Scientist: The target is ribosomal-protein-alanine N-acetyltransferase from Desulfovibrionaceae: MDYSFEQLGEKDLPELVALEKQCFSHPWGEKEFRLGLERKIFYVFGFTSPDGLLAYCSLHMVAGEAEILNIAVRSDLRRRGLGERLLRLIVQISKKMNIQSMYLEVRVSNLPAQALYRKLGFEQVGMRKKYYPDTGEDALVLRLDVENRESFPSAKEPGA

The starting minibinder is: MSKTRELYESFLQALEEAREAGDREAEEAIYELLKRFMRRGGLRLSPEEKEEFFREIREVLRR

Predicted complex (target, then binder):
């Protein structure tokens, strides 16, 4: 399947809203996405194709830190590794943008997502009790140290 | 939806509301609150700190 990694913008709003409604019980609408993109409150990256938007990740970046707000993968494409691939690209972009740390929140019951995040080097740094209103479920707060979690380039790294 | 995502939604809705009303001072106040929220750590803020931002948004919009 042919798709491209792109930063999404206003031209992508219909596809963003559609995917958001498919993936979340309390989806954001066009106004929220439009204003967030206009004001650079968050950045949105995704996989686009001739068949539409396959996945997106939204995050904000400030003062050397990033916070992942949402990750969505089209429901018919979920077991194909798109979420992992998207996150790896997000980490690479964050490194180029001098982001030192990435944070996210994840439900304690979402074991597949937790396993993926730990595979990418995220570690638990906190927990929020009864954080999700729909279930009363706790959230884990995970952190990735972007500079220290990727494979070192062989050139320039001493004996590591 | 996480409390962090709800708070971002509240900021965005408040900015749109102020813009639609032509209330430039409210729009700037909300934007400055959002900048402060982000500088103080965003999702890392305690639930109580996040509730303070919800209250501040409401205060700006009360007019």
């Amino acid at each position: 399947m042919d798709y491209s990694f792109e930063q999404l913008g206003e031209k992508d709003l219909p596809e963003l809203v559609a995917l958001e409604k498919q993936c979340f019980s309390h989806p954001w609408g066009e106004k929220e996405f439009r204003l967030g993109l206009e004001r650079k409150i968050f950045y949105v990256f995704g996989f686009t194709s001739p068949d539409g938007l396959l996945a997106y990740c939204s995050l904000h970046m400030v003062a050397g830190e990033a916070e992942i707000l949402n990750i969505a993968v089209r429901s018919d494409l979920r077991r194909r590794g798109l979420g992992e691939r998207l996150l790896r690209l997000i980490v690479q972009i964050s490194k180029k943008m001098n982001i030192q740390s990435m944070y996210l929140e994840v439900r304690v019951s979402n074991l597949p997502a937790q396993a993926l995040y730990r595979k990418l080097g995220f570690e638990q740094v906190g927990m929020r009790k009864k954080y999700y209103p729909d279930t009363g479920e706790d959230a884990l707060v995970l952190r990735l140290d972007v500079e220290n979690r990727e494979s070192f380039p062989s050139a320039k790294e001493p004996g590591a | 939806m996480s409390k962090t995502r709800e708070l971002y939604e509240s900021f965005l809705q408040a900015l749109e509301e102020a813009r639609e009303a032509g209330d430039r001072e409210a729009e700037e106040a909300i934007y400055e609150l959002l900048k402060r929220f982000m500088r103080r750590g965003g999702l890392r803020l305690s639930p109580e700190e996040k509730e303070e931002f919800f209250r501040e948004i409401r205060e700006v919009l009360r007019r």

Colleague: All structures and binding changes here are computational predictions, not observations.

Scientist: What does E to K at position 9, in the binder's first helix, do?

Colleague: Predicted affinity is about unchanged, so the starting design remains our reference. E9 lies against target W28, near the like-charged E32. Lysine should relieve that repulsion, but the variant cannot be placed reliably enough to tell.

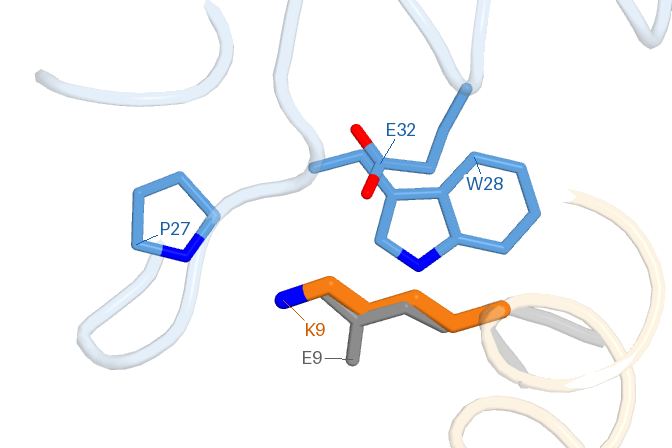
E to K at position 9 near P27, W28 and E32, with the old side chain gray, the new orange and target residues blue. Dashes in these pictures mark polar contacts in a single prediction; the description keeps to bonds found in a majority of the models.

Scientist: And E to K at position 9 with E to I at position 16?

Colleague: That pair is predicted to bind far better and becomes the reference. K9 touches target W28 and hydrogen-bonds to the backbone of H26 and P27. I16 keeps the contact with target K31 and adds E32. Since K9 alone changes little, isoleucine seems necessary, perhaps because it removes another acid near E32.

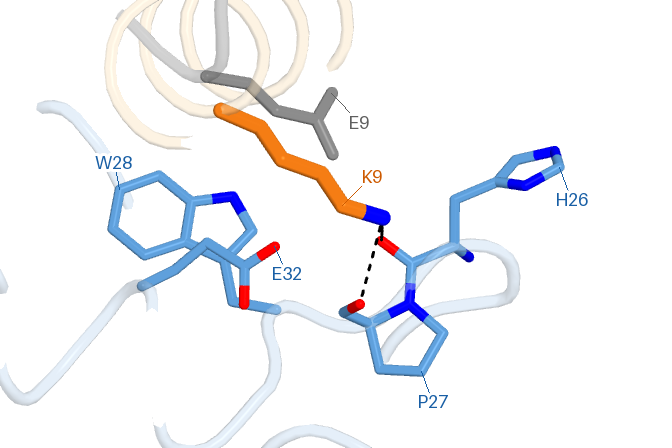
E to K at position 9, beside target H26, P27, W28 and E32.

Scientist: What about K to L at position 9 and, in a loop, R to Y at position 44?

Colleague: It scores below the reference. L9 retains packing on target W28 but cannot make lysine's hydrogen bonds. Y44 replaces a salt bridge to target E65 with a hydrogen bond and loses Y103 and R128. Either mutation could be responsible.

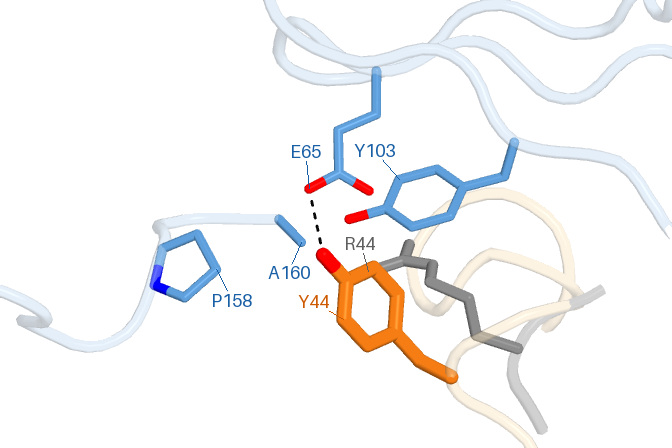
R to Y at position 44 near target E65 and Y103, with the old binder overlaid on the new pose.

Scientist: Suppose the first helix takes Y to E at position 8 and I to W at position 16.

Colleague: Predicted affinity is lower. E8 hydrogen-bonds to target H60 but gives up L69 and E67, while W16 trades target E32 for L35. A charge may poorly replace the ring, though this step cannot separate the mutations.

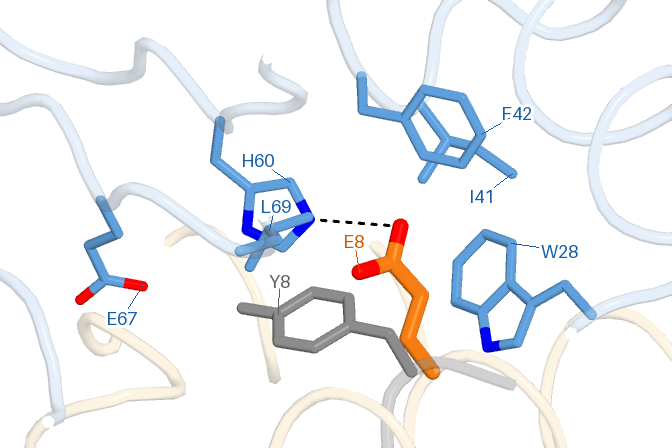
Y to E at position 8, among target W28, H60, E67 and L69.

Scientist: In the second helix, how do Y to E at position 31 and M to N at position 38 fare?

Colleague: They are favored by the calculation, and both carry forward. Y31 rests against target R39 and I41, whereas E31 forms a salt bridge with R39. N38 touches target H60, as methionine does. The charge pairing is a plausible cause, but is not isolated.

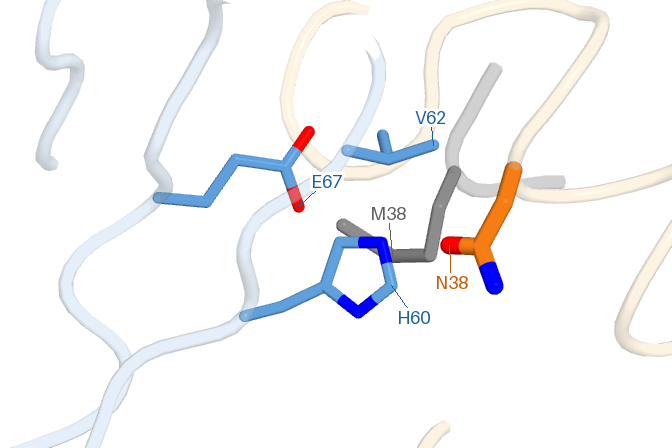
M to N at position 38, near target H60, V62 and E67.

Scientist: What comes of K to L at position 3?

Colleague: It is predicted to be advantageous and joins the reference. Both residues lie against target Y131 from the start of the first helix, and leucine may simply suit that aromatic surface better.

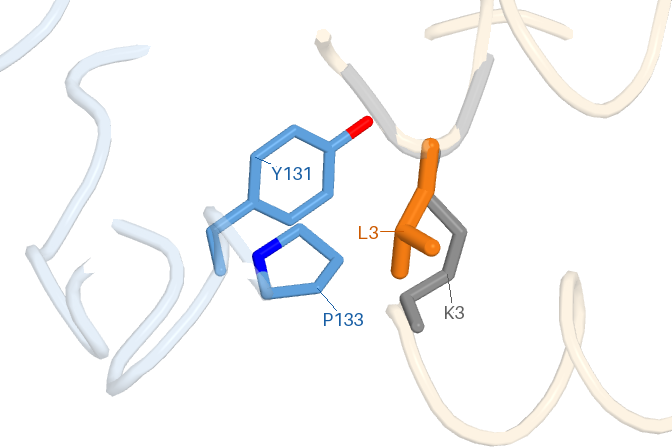
K to L at position 3, beside target Y131 and P133.

Scientist: And S to N at position 46, in the loop?

Colleague: It is predicted to be tolerated, without gain, so serine stays. Either side chain only grazes target R128.

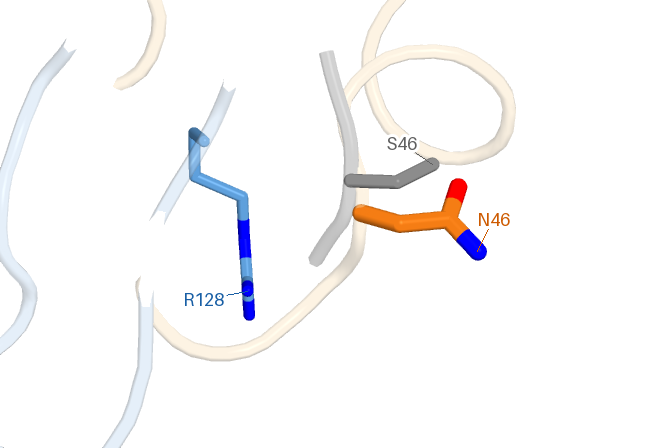
S to N at position 46, near target R128.

Scientist: Take L to V at position 12 with L to R at position 15.

Colleague: That design is predicted to bind far worse. Both first-helix leucines cover target L35. V12 keeps its partners, but R15 leaves L35 and approaches target R39, which loses its salt bridge to binder E27. Repulsion is a likely explanation, although the shorter valine may contribute.

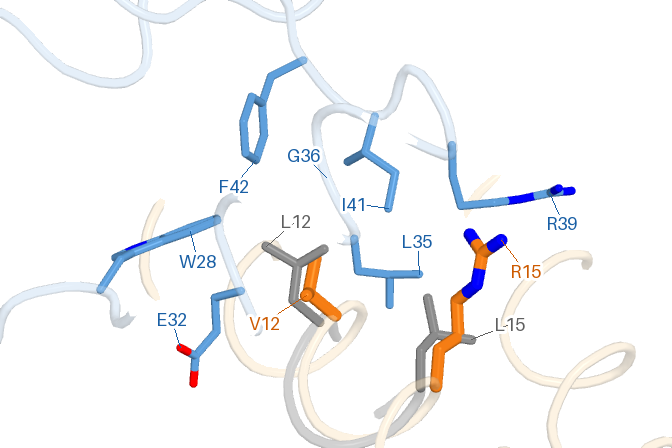
L to V at position 12 and L to R at position 15, around target W28, L35 and R39.

Scientist: What about R to A at position 19 and K to L at position 50?

Colleague: Predicted affinity is much lower. In the first helix, A19 loses the salt bridge to target E38. In the third, L50 touches target Y131 but forfeits a hydrogen bond to it and a salt bridge to E105. Nonpolar contact apparently cannot replace these polar links.

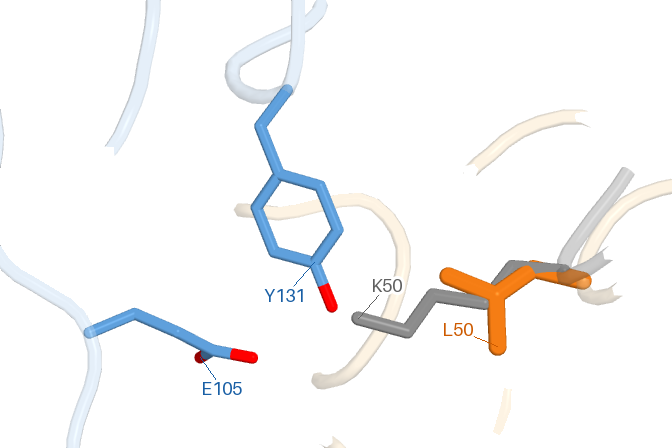
K to L at position 50, beside target E105 and Y131.

Scientist: How does the loop respond to L to G at position 43?

Colleague: The mutation is predicted to be damaging. The backbone hydrogen bond to target E67 survives, but leucine's packing against E67, Y103, L104 and E105 disappears. Glycine may also loosen the loop.

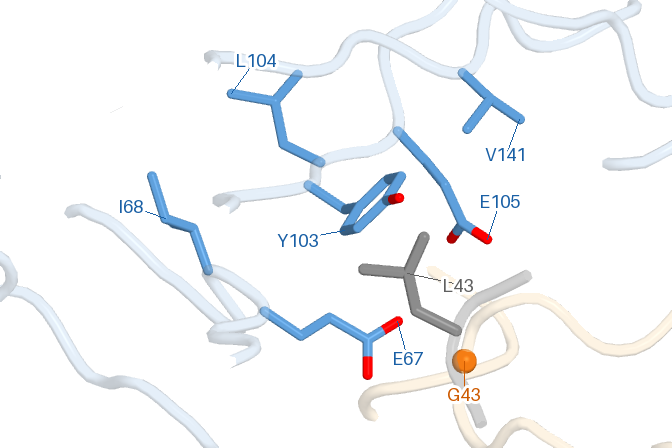
L to G at position 43, among target E67, Y103, L104 and E105.

Scientist: And Y to F at position 8 with R to K at position 19?

Colleague: That step scores far below the reference. F8 preserves the ring's packing but lacks the hydroxyl that bonds to target E67. K19 loses the bridge to target E38 while staying near the positive R39. The blame cannot be divided between them.

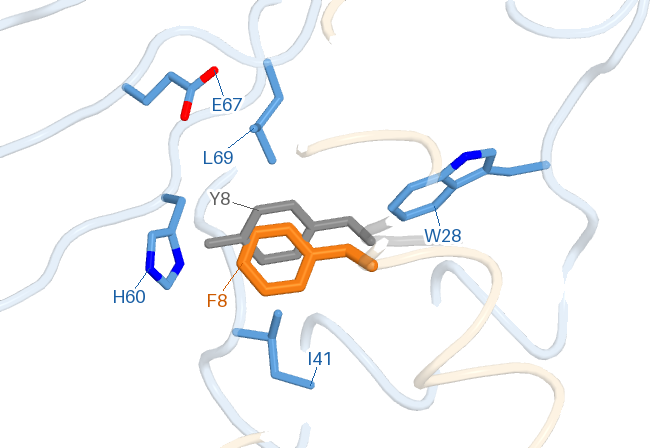
Y to F at position 8, among target W28, I41, H60, E67 and L69.

Scientist: What happens with E to R at position 6 and P to K at position 47?

Colleague: Predicted affinity is higher, making this the reference. E6 only brushes target H26, whereas R6 rests on P133. In the third helix, K47 exchanges proline's contacts with target R128 and Y131 for a hydrogen bond to the K130 backbone. Either may help, and the gain comes despite binder Y8 losing its bond to target E67.

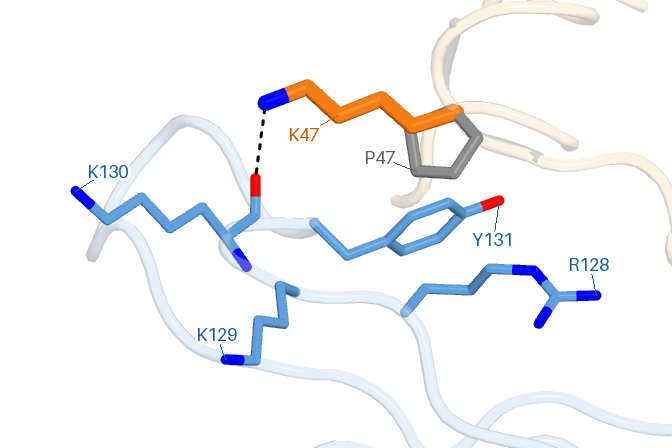
P to K at position 47, beside target R128, K129, K130 and Y131.

Scientist: Consider E to K at position 27 and E to D at position 31.

Colleague: The pair is strongly disfavored by the calculation. Both glutamates form salt bridges with target R39. Reversing one charge and shortening the other side chain could undo those, but the variant's placement is too uncertain to say.

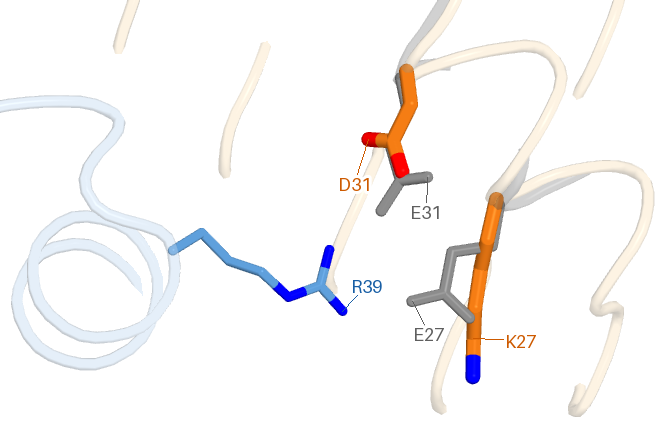
E to K at position 27 and E to D at position 31 near target R39, with the variant overlaid on the earlier pose.

Scientist: What does L to K at position 43 do?

Colleague: It is predicted to bind much worse. Lysine still touches target E67 and Y103 but loses L104, E105 and the backbone bond to E67. Despite the nearby acids, this site seems to prefer a branched nonpolar group.

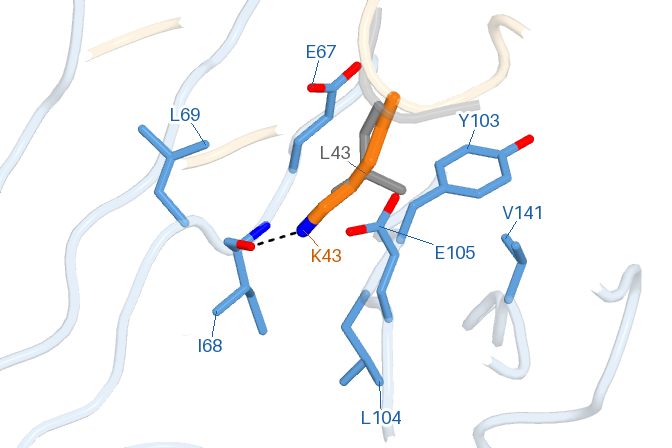
L to K at position 43, among target E67, Y103, L104 and E105.

Scientist: And R to Y at position 44 by itself?

Colleague: It is predicted to be very damaging. Tyrosine hydrogen-bonds to target E65 and Y103, but the E65 salt bridge and the backbone bond to R128 are gone. This suggests that arginine anchors the loop.

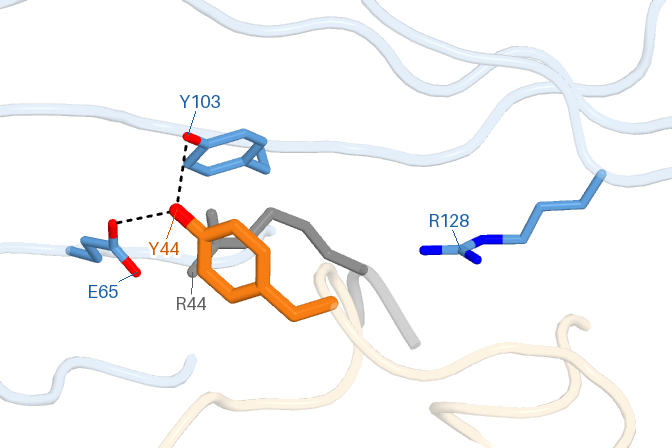
R to Y at position 44, beside target E65, Y103 and R128.

Scientist: How about T to L at position 4 with Y to W at position 8?

Colleague: Together they score far below the reference. L4 reaches target L69 but lacks threonine's side-chain hydrogen bonds to E105 and Y131. W8 keeps tyrosine's partners, yet binder L34 and N38 lose their contacts. Lost bonds, crowding or both could matter.

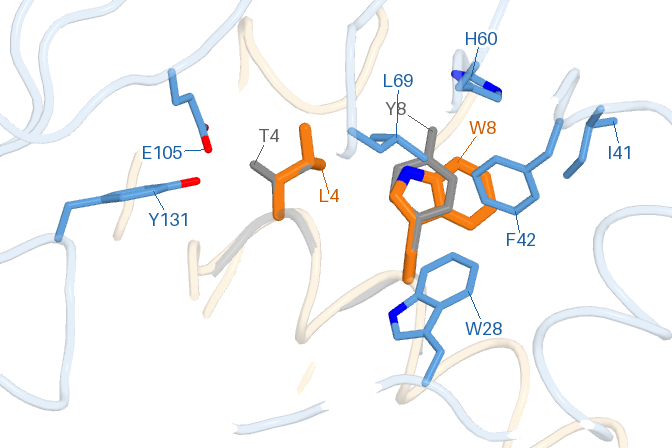
T to L at position 4 and Y to W at position 8, near target W28, H60, L69, E105 and Y131.

Scientist: And Y to E at position 8 with K to E at position 9?

Colleague: Predicted affinity is far lower. E8 hydrogen-bonds to target H60 but leaves W28 and L69. E9 bonds to target W28 instead of the P27 backbone. Losing the ring while adding acids near target E32 and E67 probably suits this surface poorly.

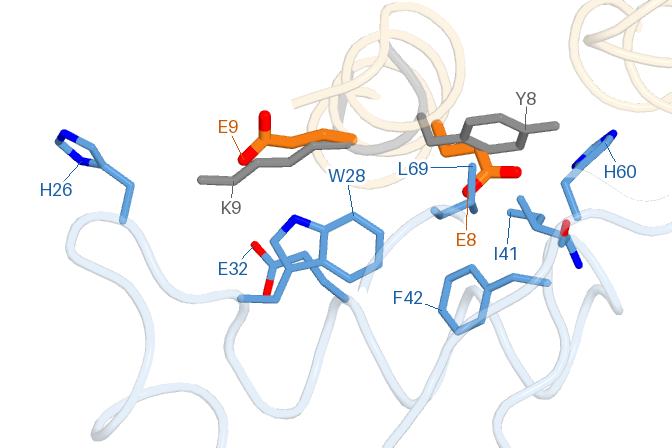
Y to E at position 8 and K to E at position 9, near target W28, E32, H60 and L69.

Scientist: Which design comes out best overall?

Colleague: The reference carrying L3, R6, K9, I16, E31, N38 and K47. It is predicted to bind far better than the start, with a confidently modelled interface: MSLTRRLYKSFLQALIEAREAGDREAEEAIEELLKRFNRRGGLRLSKEEKEEFFREIREVLRR

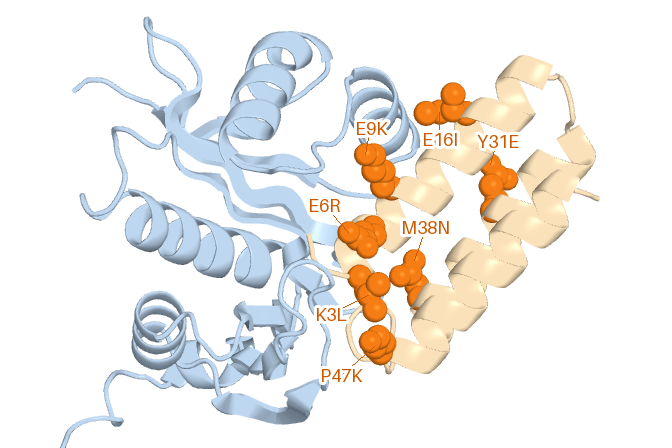
The final complex, with the target pale blue, the binder pale orange and mutated side chains as orange spheres.

Scientist: So what does this target want from a binder?

Colleague: The predictions favor a first helix that covers target W28, L35, I41 and L69 with an aromatic Y8 and nonpolar L12, L15 and I16. Near target Y131 they favor leucine at position 3 and a small hydrogen-bonding T4, while K9 reaches the target's backbone. In the loop, the clearest preferences are leucine at 43, against target Y103 and L104, and arginine at 44, opposite E65.

Around those, they favor complementary charges: binder E27 and E31 facing target R39, R19 facing E38, and K50 facing E105. They argue against acids at position 8, positive charges at 15 or 27, and giving up those salt bridges, though this evidence comes from paired mutations.